Fitting a minibinder to ribosomal protein L7ae

How does a small protein cover a greasy patch that is surrounded by charge? That is the problem posed by this site on the 50S ribosomal protein L7ae from Monoglobus, where helices present phenylalanines and leucines among lysines, arginines and acidic residues.

Here is the target: MSDEKLLRFIGLAMKAGKLMLGDGRAVESIRAGKAKLVLISKDASDNTKKKYRNMCEYRNLKLLDIFSDRNEFGQCIGRDFAVVAAVEDDGFAKRIVELAERVDE

And here is our starting binder, 91 residues long: ENELMDIAFYLEDNVDDPEEVRRYRERAERRLEELREELERAREAGDEGREEEIEELERELERYQTFYILLQIFEEEARERRRRERRRRRR

The binder meets the target with its first and third helices. All structures here are computed, and every outcome is a prediction model's judgment of the interface, not a measurement. A script picks the changes, and we compare each mutant with the parent, the best design so far, which only an improved mutant replaces.

We begin with T66I+I69Q, which is predicted to weaken binding. In the parent, both of these third-helix residues rest against target F92. The model cannot place the mutant with confidence, so we have no new contacts to read. A polar glutamine may be a poor neighbor for that ring, but either change could be responsible.

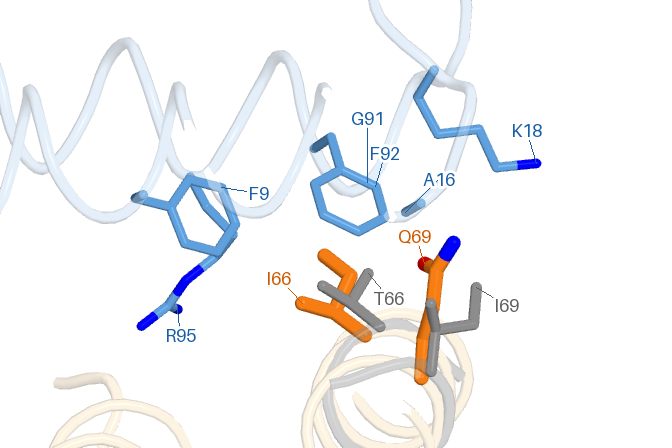
T66I+I69Q laid onto the parent's pose near target F9, G91 and F92, with old side chains gray, new ones orange and target residues blue. The close-ups each come from a single predicted structure, whose polar contacts are dashed; the discussion ignores those that don't recur across predictions.

With N2L+I73V, predicted binding is greatly improved. The asparagine, in the binder's opening loop, only grazes target R95 and E98, whereas leucine settles against L99 and R102. V73 keeps the isoleucine's contacts with target K15 and A16. Nearby, binder M5 reaches target L99, D6 pairs with target K5, and binder F9 hydrogen-bonds to the backbone of target R8. The new nonpolar contact at position 2 is a plausible cause, though the changes come together. This becomes the parent.

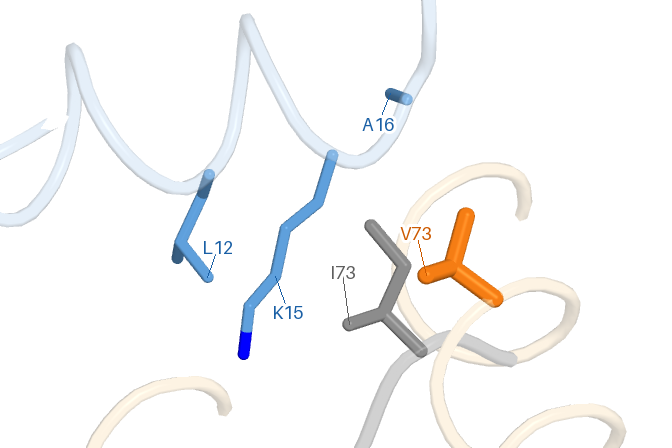
I73V beside target L12, K15 and A16.

R59E+E62Q is predicted to be helpful. On the third helix, R59 has no steady partner, while E59 forms a salt bridge with target K94, despite lying near the like-charged E98. Q62 gives up its predecessor's bridge to K94 but stays against target G91. Trading an arginine for an acid probably suits this largely basic stretch. We carry both changes forward.

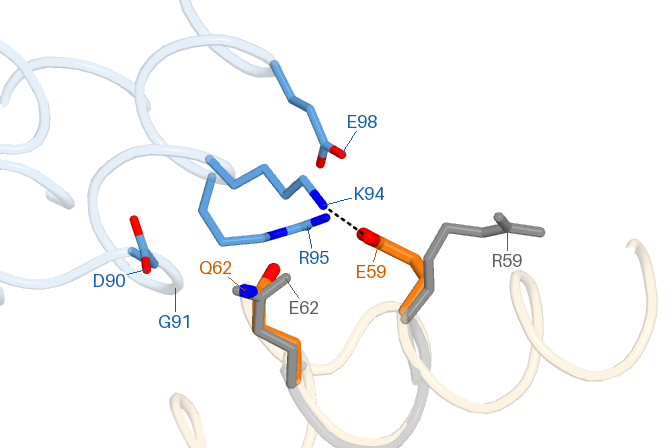
R59E+E62Q among target D90, G91, K94, R95 and E98.

M5F+R63K leaves predicted binding about the same. On the first helix, phenylalanine keeps the methionine's contacts with target F9 and R95 but misses L99. Binder R63 lies against the like-charged target R95, and lysine loses that contact. Small gains and losses may cancel, and the parent stays.

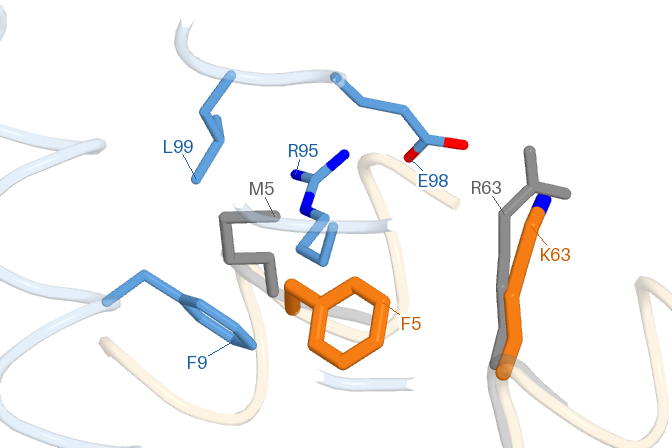
M5F+R63K with target F9, R95, E98 and L99.

E12R+Q62V is far less likely to bind, by the model. Binder E12, on the first helix, bridges target R8 and K15, and Q62 touches target G91. No reliable pose emerges for the mutant. An arginine between those positive charges would presumably be repelled, though the valine may also contribute.

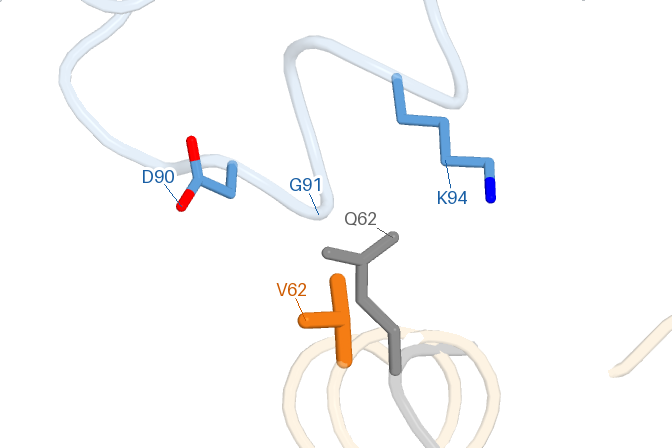
Q62V near target D90, G91 and K94.

E3P+T66I is predicted to be harmful. Proline removes binder E3's salt bridge to target R102. Isoleucine extends the threonine's contact with target F92 to include F9, G91 and R95, yet the pair still does worse. The lost bridge may outweigh that packing, or isoleucine may fit poorly.

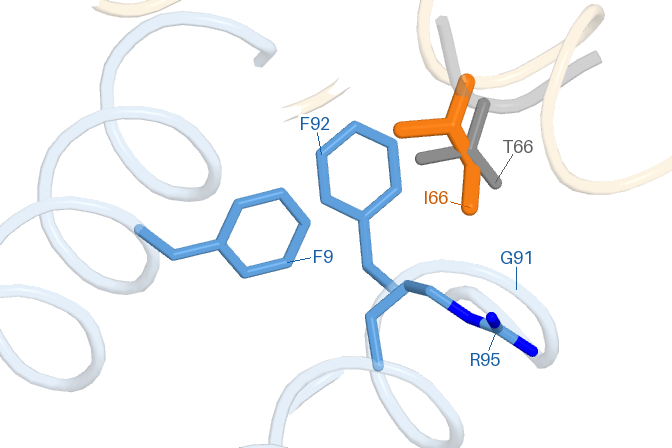
T66I with target F9, G91, F92 and R95.

For M5G+F74E, predicted binding is sharply reduced. In the parent, binder M5 covers target F9, R95 and L99, and F74, on the third helix, touches target L12. The mutant's placement is uncertain. Glycine removes a side chain and glutamate brings charge to a leucine, so both changes plausibly cost nonpolar contact.

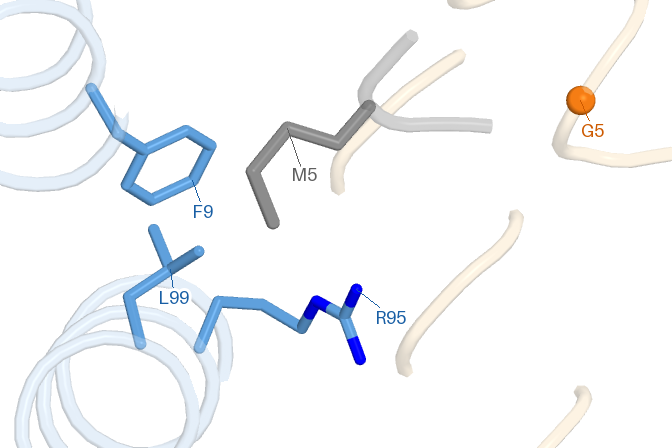
M5G laid onto the parent's pose, with target F9, R95 and L99.

Q62H+R63K is predicted to weaken binding. Histidine loses the glutamine's contact with target G91, while lysine this time stays against target R95. Since R63K also appears in a mutant with no net effect, suspicion leans toward the histidine.

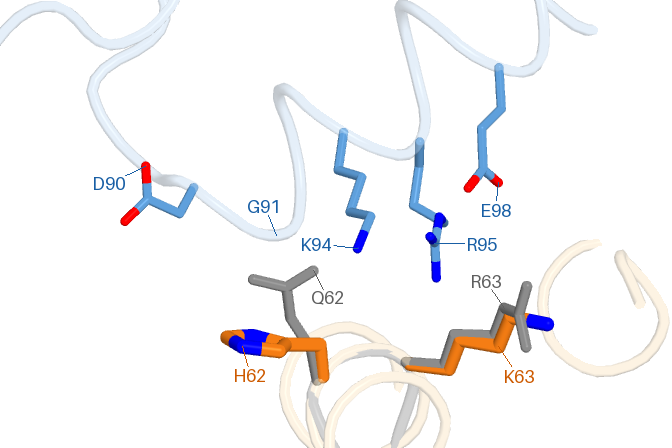
Q62H+R63K among target D90, G91, K94, R95 and E98.

E12M+L70A also reduces predicted binding. Methionine cannot form salt bridges with target R8 and K15, and merely brushes R8. On the third helix, L70 spans target L12 and F92, but alanine reaches only L12. Binder V66's position, still a threonine here, gains contact with target F9, while binder M5 leaves R95 and L99 and the backbone bond to R8 disappears. The interface seems to shift as a whole.

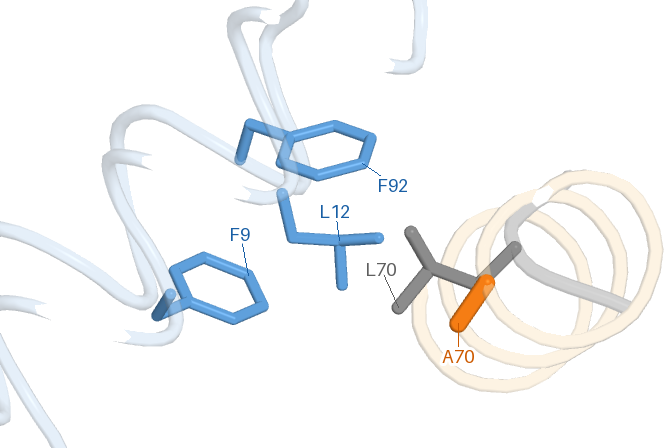
L70A with target F9, L12 and F92.

D13E+L70T is predicted to weaken binding greatly. The longer acid on the first helix keeps its bridge to target R8. Threonine, like alanine, holds target L12 but loses F92, and binder F9 loses both L12 and its bond to R8's backbone. The shared pattern suggests that position 70 needs leucine's nonpolar reach.

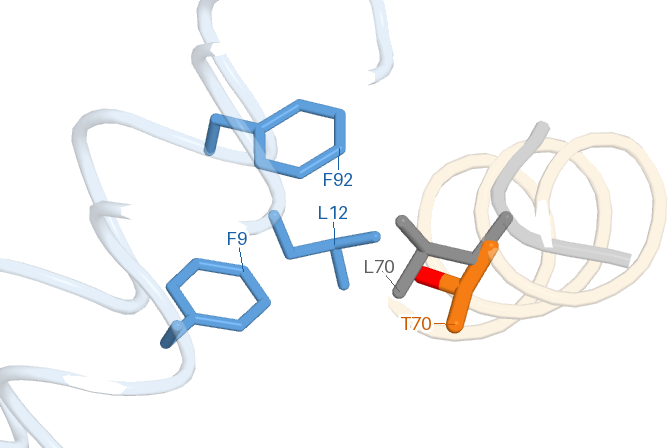
L70T with target F9, L12 and F92.

E3Q+F9V is much less likely to bind, by the model. Neutral glutamine drops the bridge to target R102. The binder's F9 ring lies across target K5, R8, F9 and L12, whereas valine touches only R8 and lacks the backbone bond. Valine is probably too small for that surface, though the lost charge may matter too.

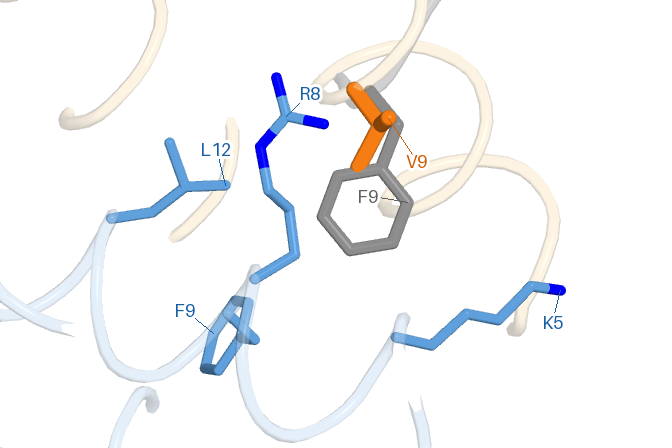
Binder F9V against target K5, R8, F9 and L12.

E3P+E77Y is predicted to be very harmful. The parent's E3 and E77 pair with target R102 and K15, at opposite ends of the interface. The model finds no convincing arrangement for the mutant. Neither replacement is charged, so losing these outer salt bridges is a reasonable explanation.

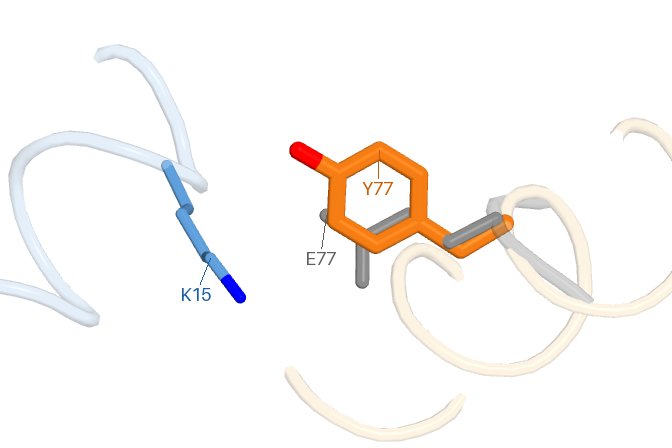
E77Y laid onto the parent's pose beside target K15.

D6W+Q62A is predicted to be harmless, but no real gain. On the first helix, tryptophan exchanges the aspartate's salt bridge with target K5 for packing against K5 and L99. Alanine leaves target G91 and only skims R95. A gain at one site could be hiding a loss at the other, and we keep the parent.

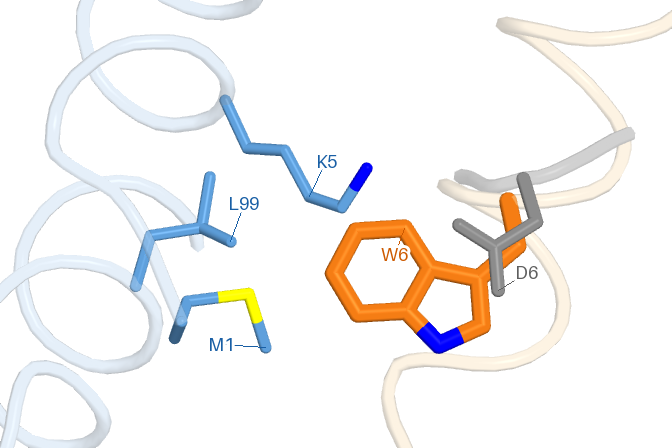
D6W near target M1, K5 and L99.

With E3D+E12M, predicted binding falls steeply. The shorter acid pairs with target R95 instead of R102. Methionine touches target L12 but gives up the bridges to R8 and K15. Binder E59's bridge to K94 and the backbone bond to R8 also go. Every replacement of binder E12 has fared worse, which suggests its charge matters.

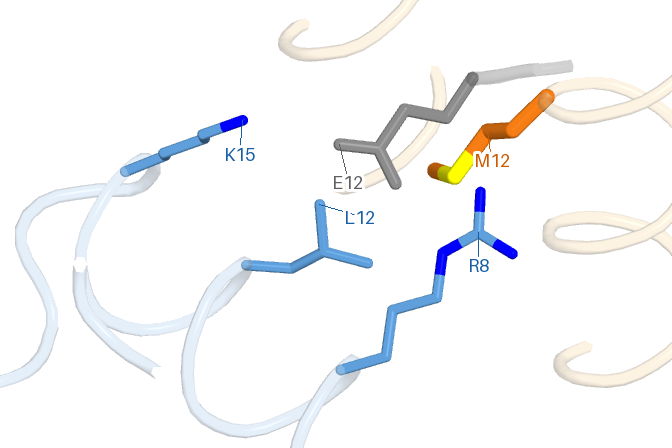
Binder E12M with target R8, L12 and K15.

R63Q+I69A is predicted to weaken binding. Glutamine removes the like-charge pairing with target R95, but also most of the contact. Alanine still touches target F92, presumably covering less of it than isoleucine does. The contacts do not tell us which change costs more.

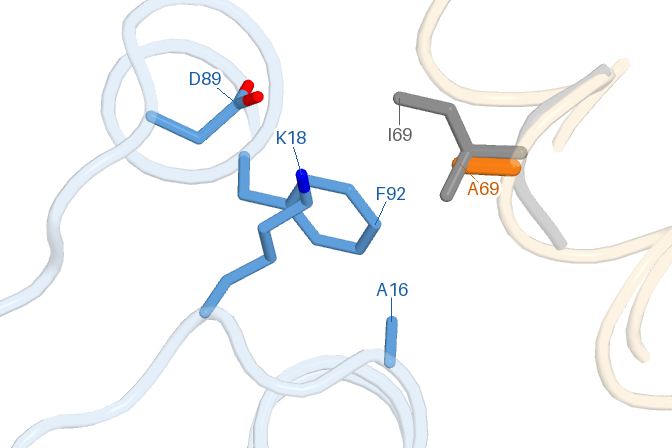
I69A with target A16, K18, D89 and F92.

E1S+T66V is predicted to strengthen binding. Neither residue at the binder's first position holds a steady contact. Valine swaps the threonine's hydroxyl for a methyl and touches target F9 and G91 as well as F92. That seems the likelier cause, with the caution that isoleucine also broadens contact here and appears only in poorer mutants. This is our new parent.

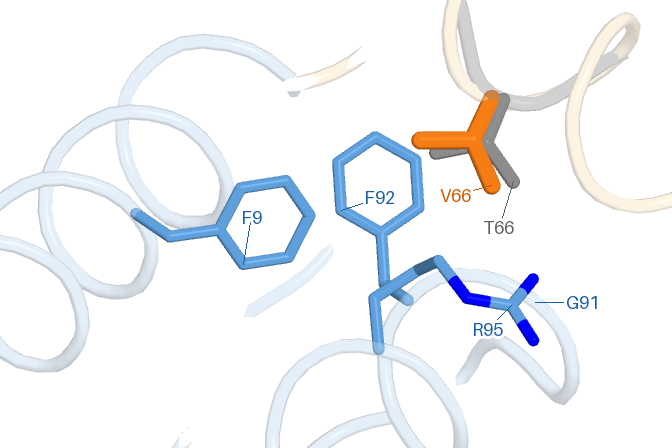
T66V with target F9, G91, F92 and R95.

M5V+D6W improves predicted binding. Valine keeps target F9 and R95 but releases L99, while tryptophan trades the salt bridge for packing against K5, L99 and R102. Binder L2 gains target E98 and Q62 hydrogen-bonds to R95, although E59 loses its packing against K94 and R63 a bridge to E98. D6W brought no net gain alongside Q62A, so perhaps it benefits from the smaller neighbor or from keeping Q62. Both changes stay.

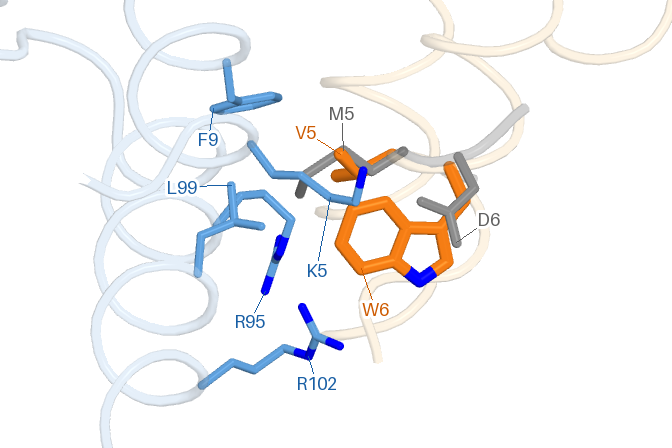
M5V+D6W with target K5, F9, R95, L99 and R102.

That mutant is the best overall, with a confidently modelled interface and predicted binding far above the start. It carries E1S+N2L+M5V+D6W+R59E+E62Q+T66V+I73V.

Its sequence is: SLELVWIAFYLEDNVDDPEEVRRYRERAERRLEELREELERAREAGDEGREEEIEELEEELQRYQVFYILLQVFEEEARERRRRERRRRRR

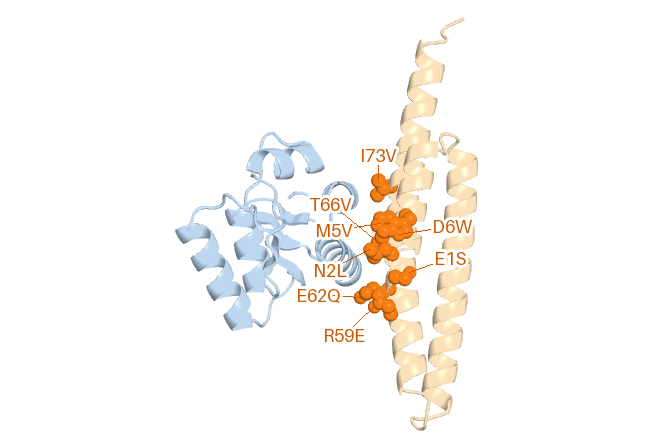
The final complex, target pale blue and binder pale orange, with side chains that differ from the start as orange spheres.

So what does this target want? Bearing in mind that the changes came in pairs, the predictions favor nonpolar cover over target F9, L12 and F92. The binder supplies it with a large aromatic at 9, leucine at 70, valine at 5 and 66, isoleucine at 69 and phenylalanine at 74. Its L2 and W6 extend that cover to target L99 and R102, and V73 suffices beside target K15 and A16.

Around the rim, the predictions favor acids: binder E12, D13 and E77 facing target R8 and K15, and E59 near K94 and R95. They also favor keeping binder Q62, R63 and E3, although E3 has no steady contact in the final model. What they discourage is shrinking binder F9, I69 or L70, putting glycine at 5, bringing polar groups into the greasy center, and removing or reversing the charge at 12.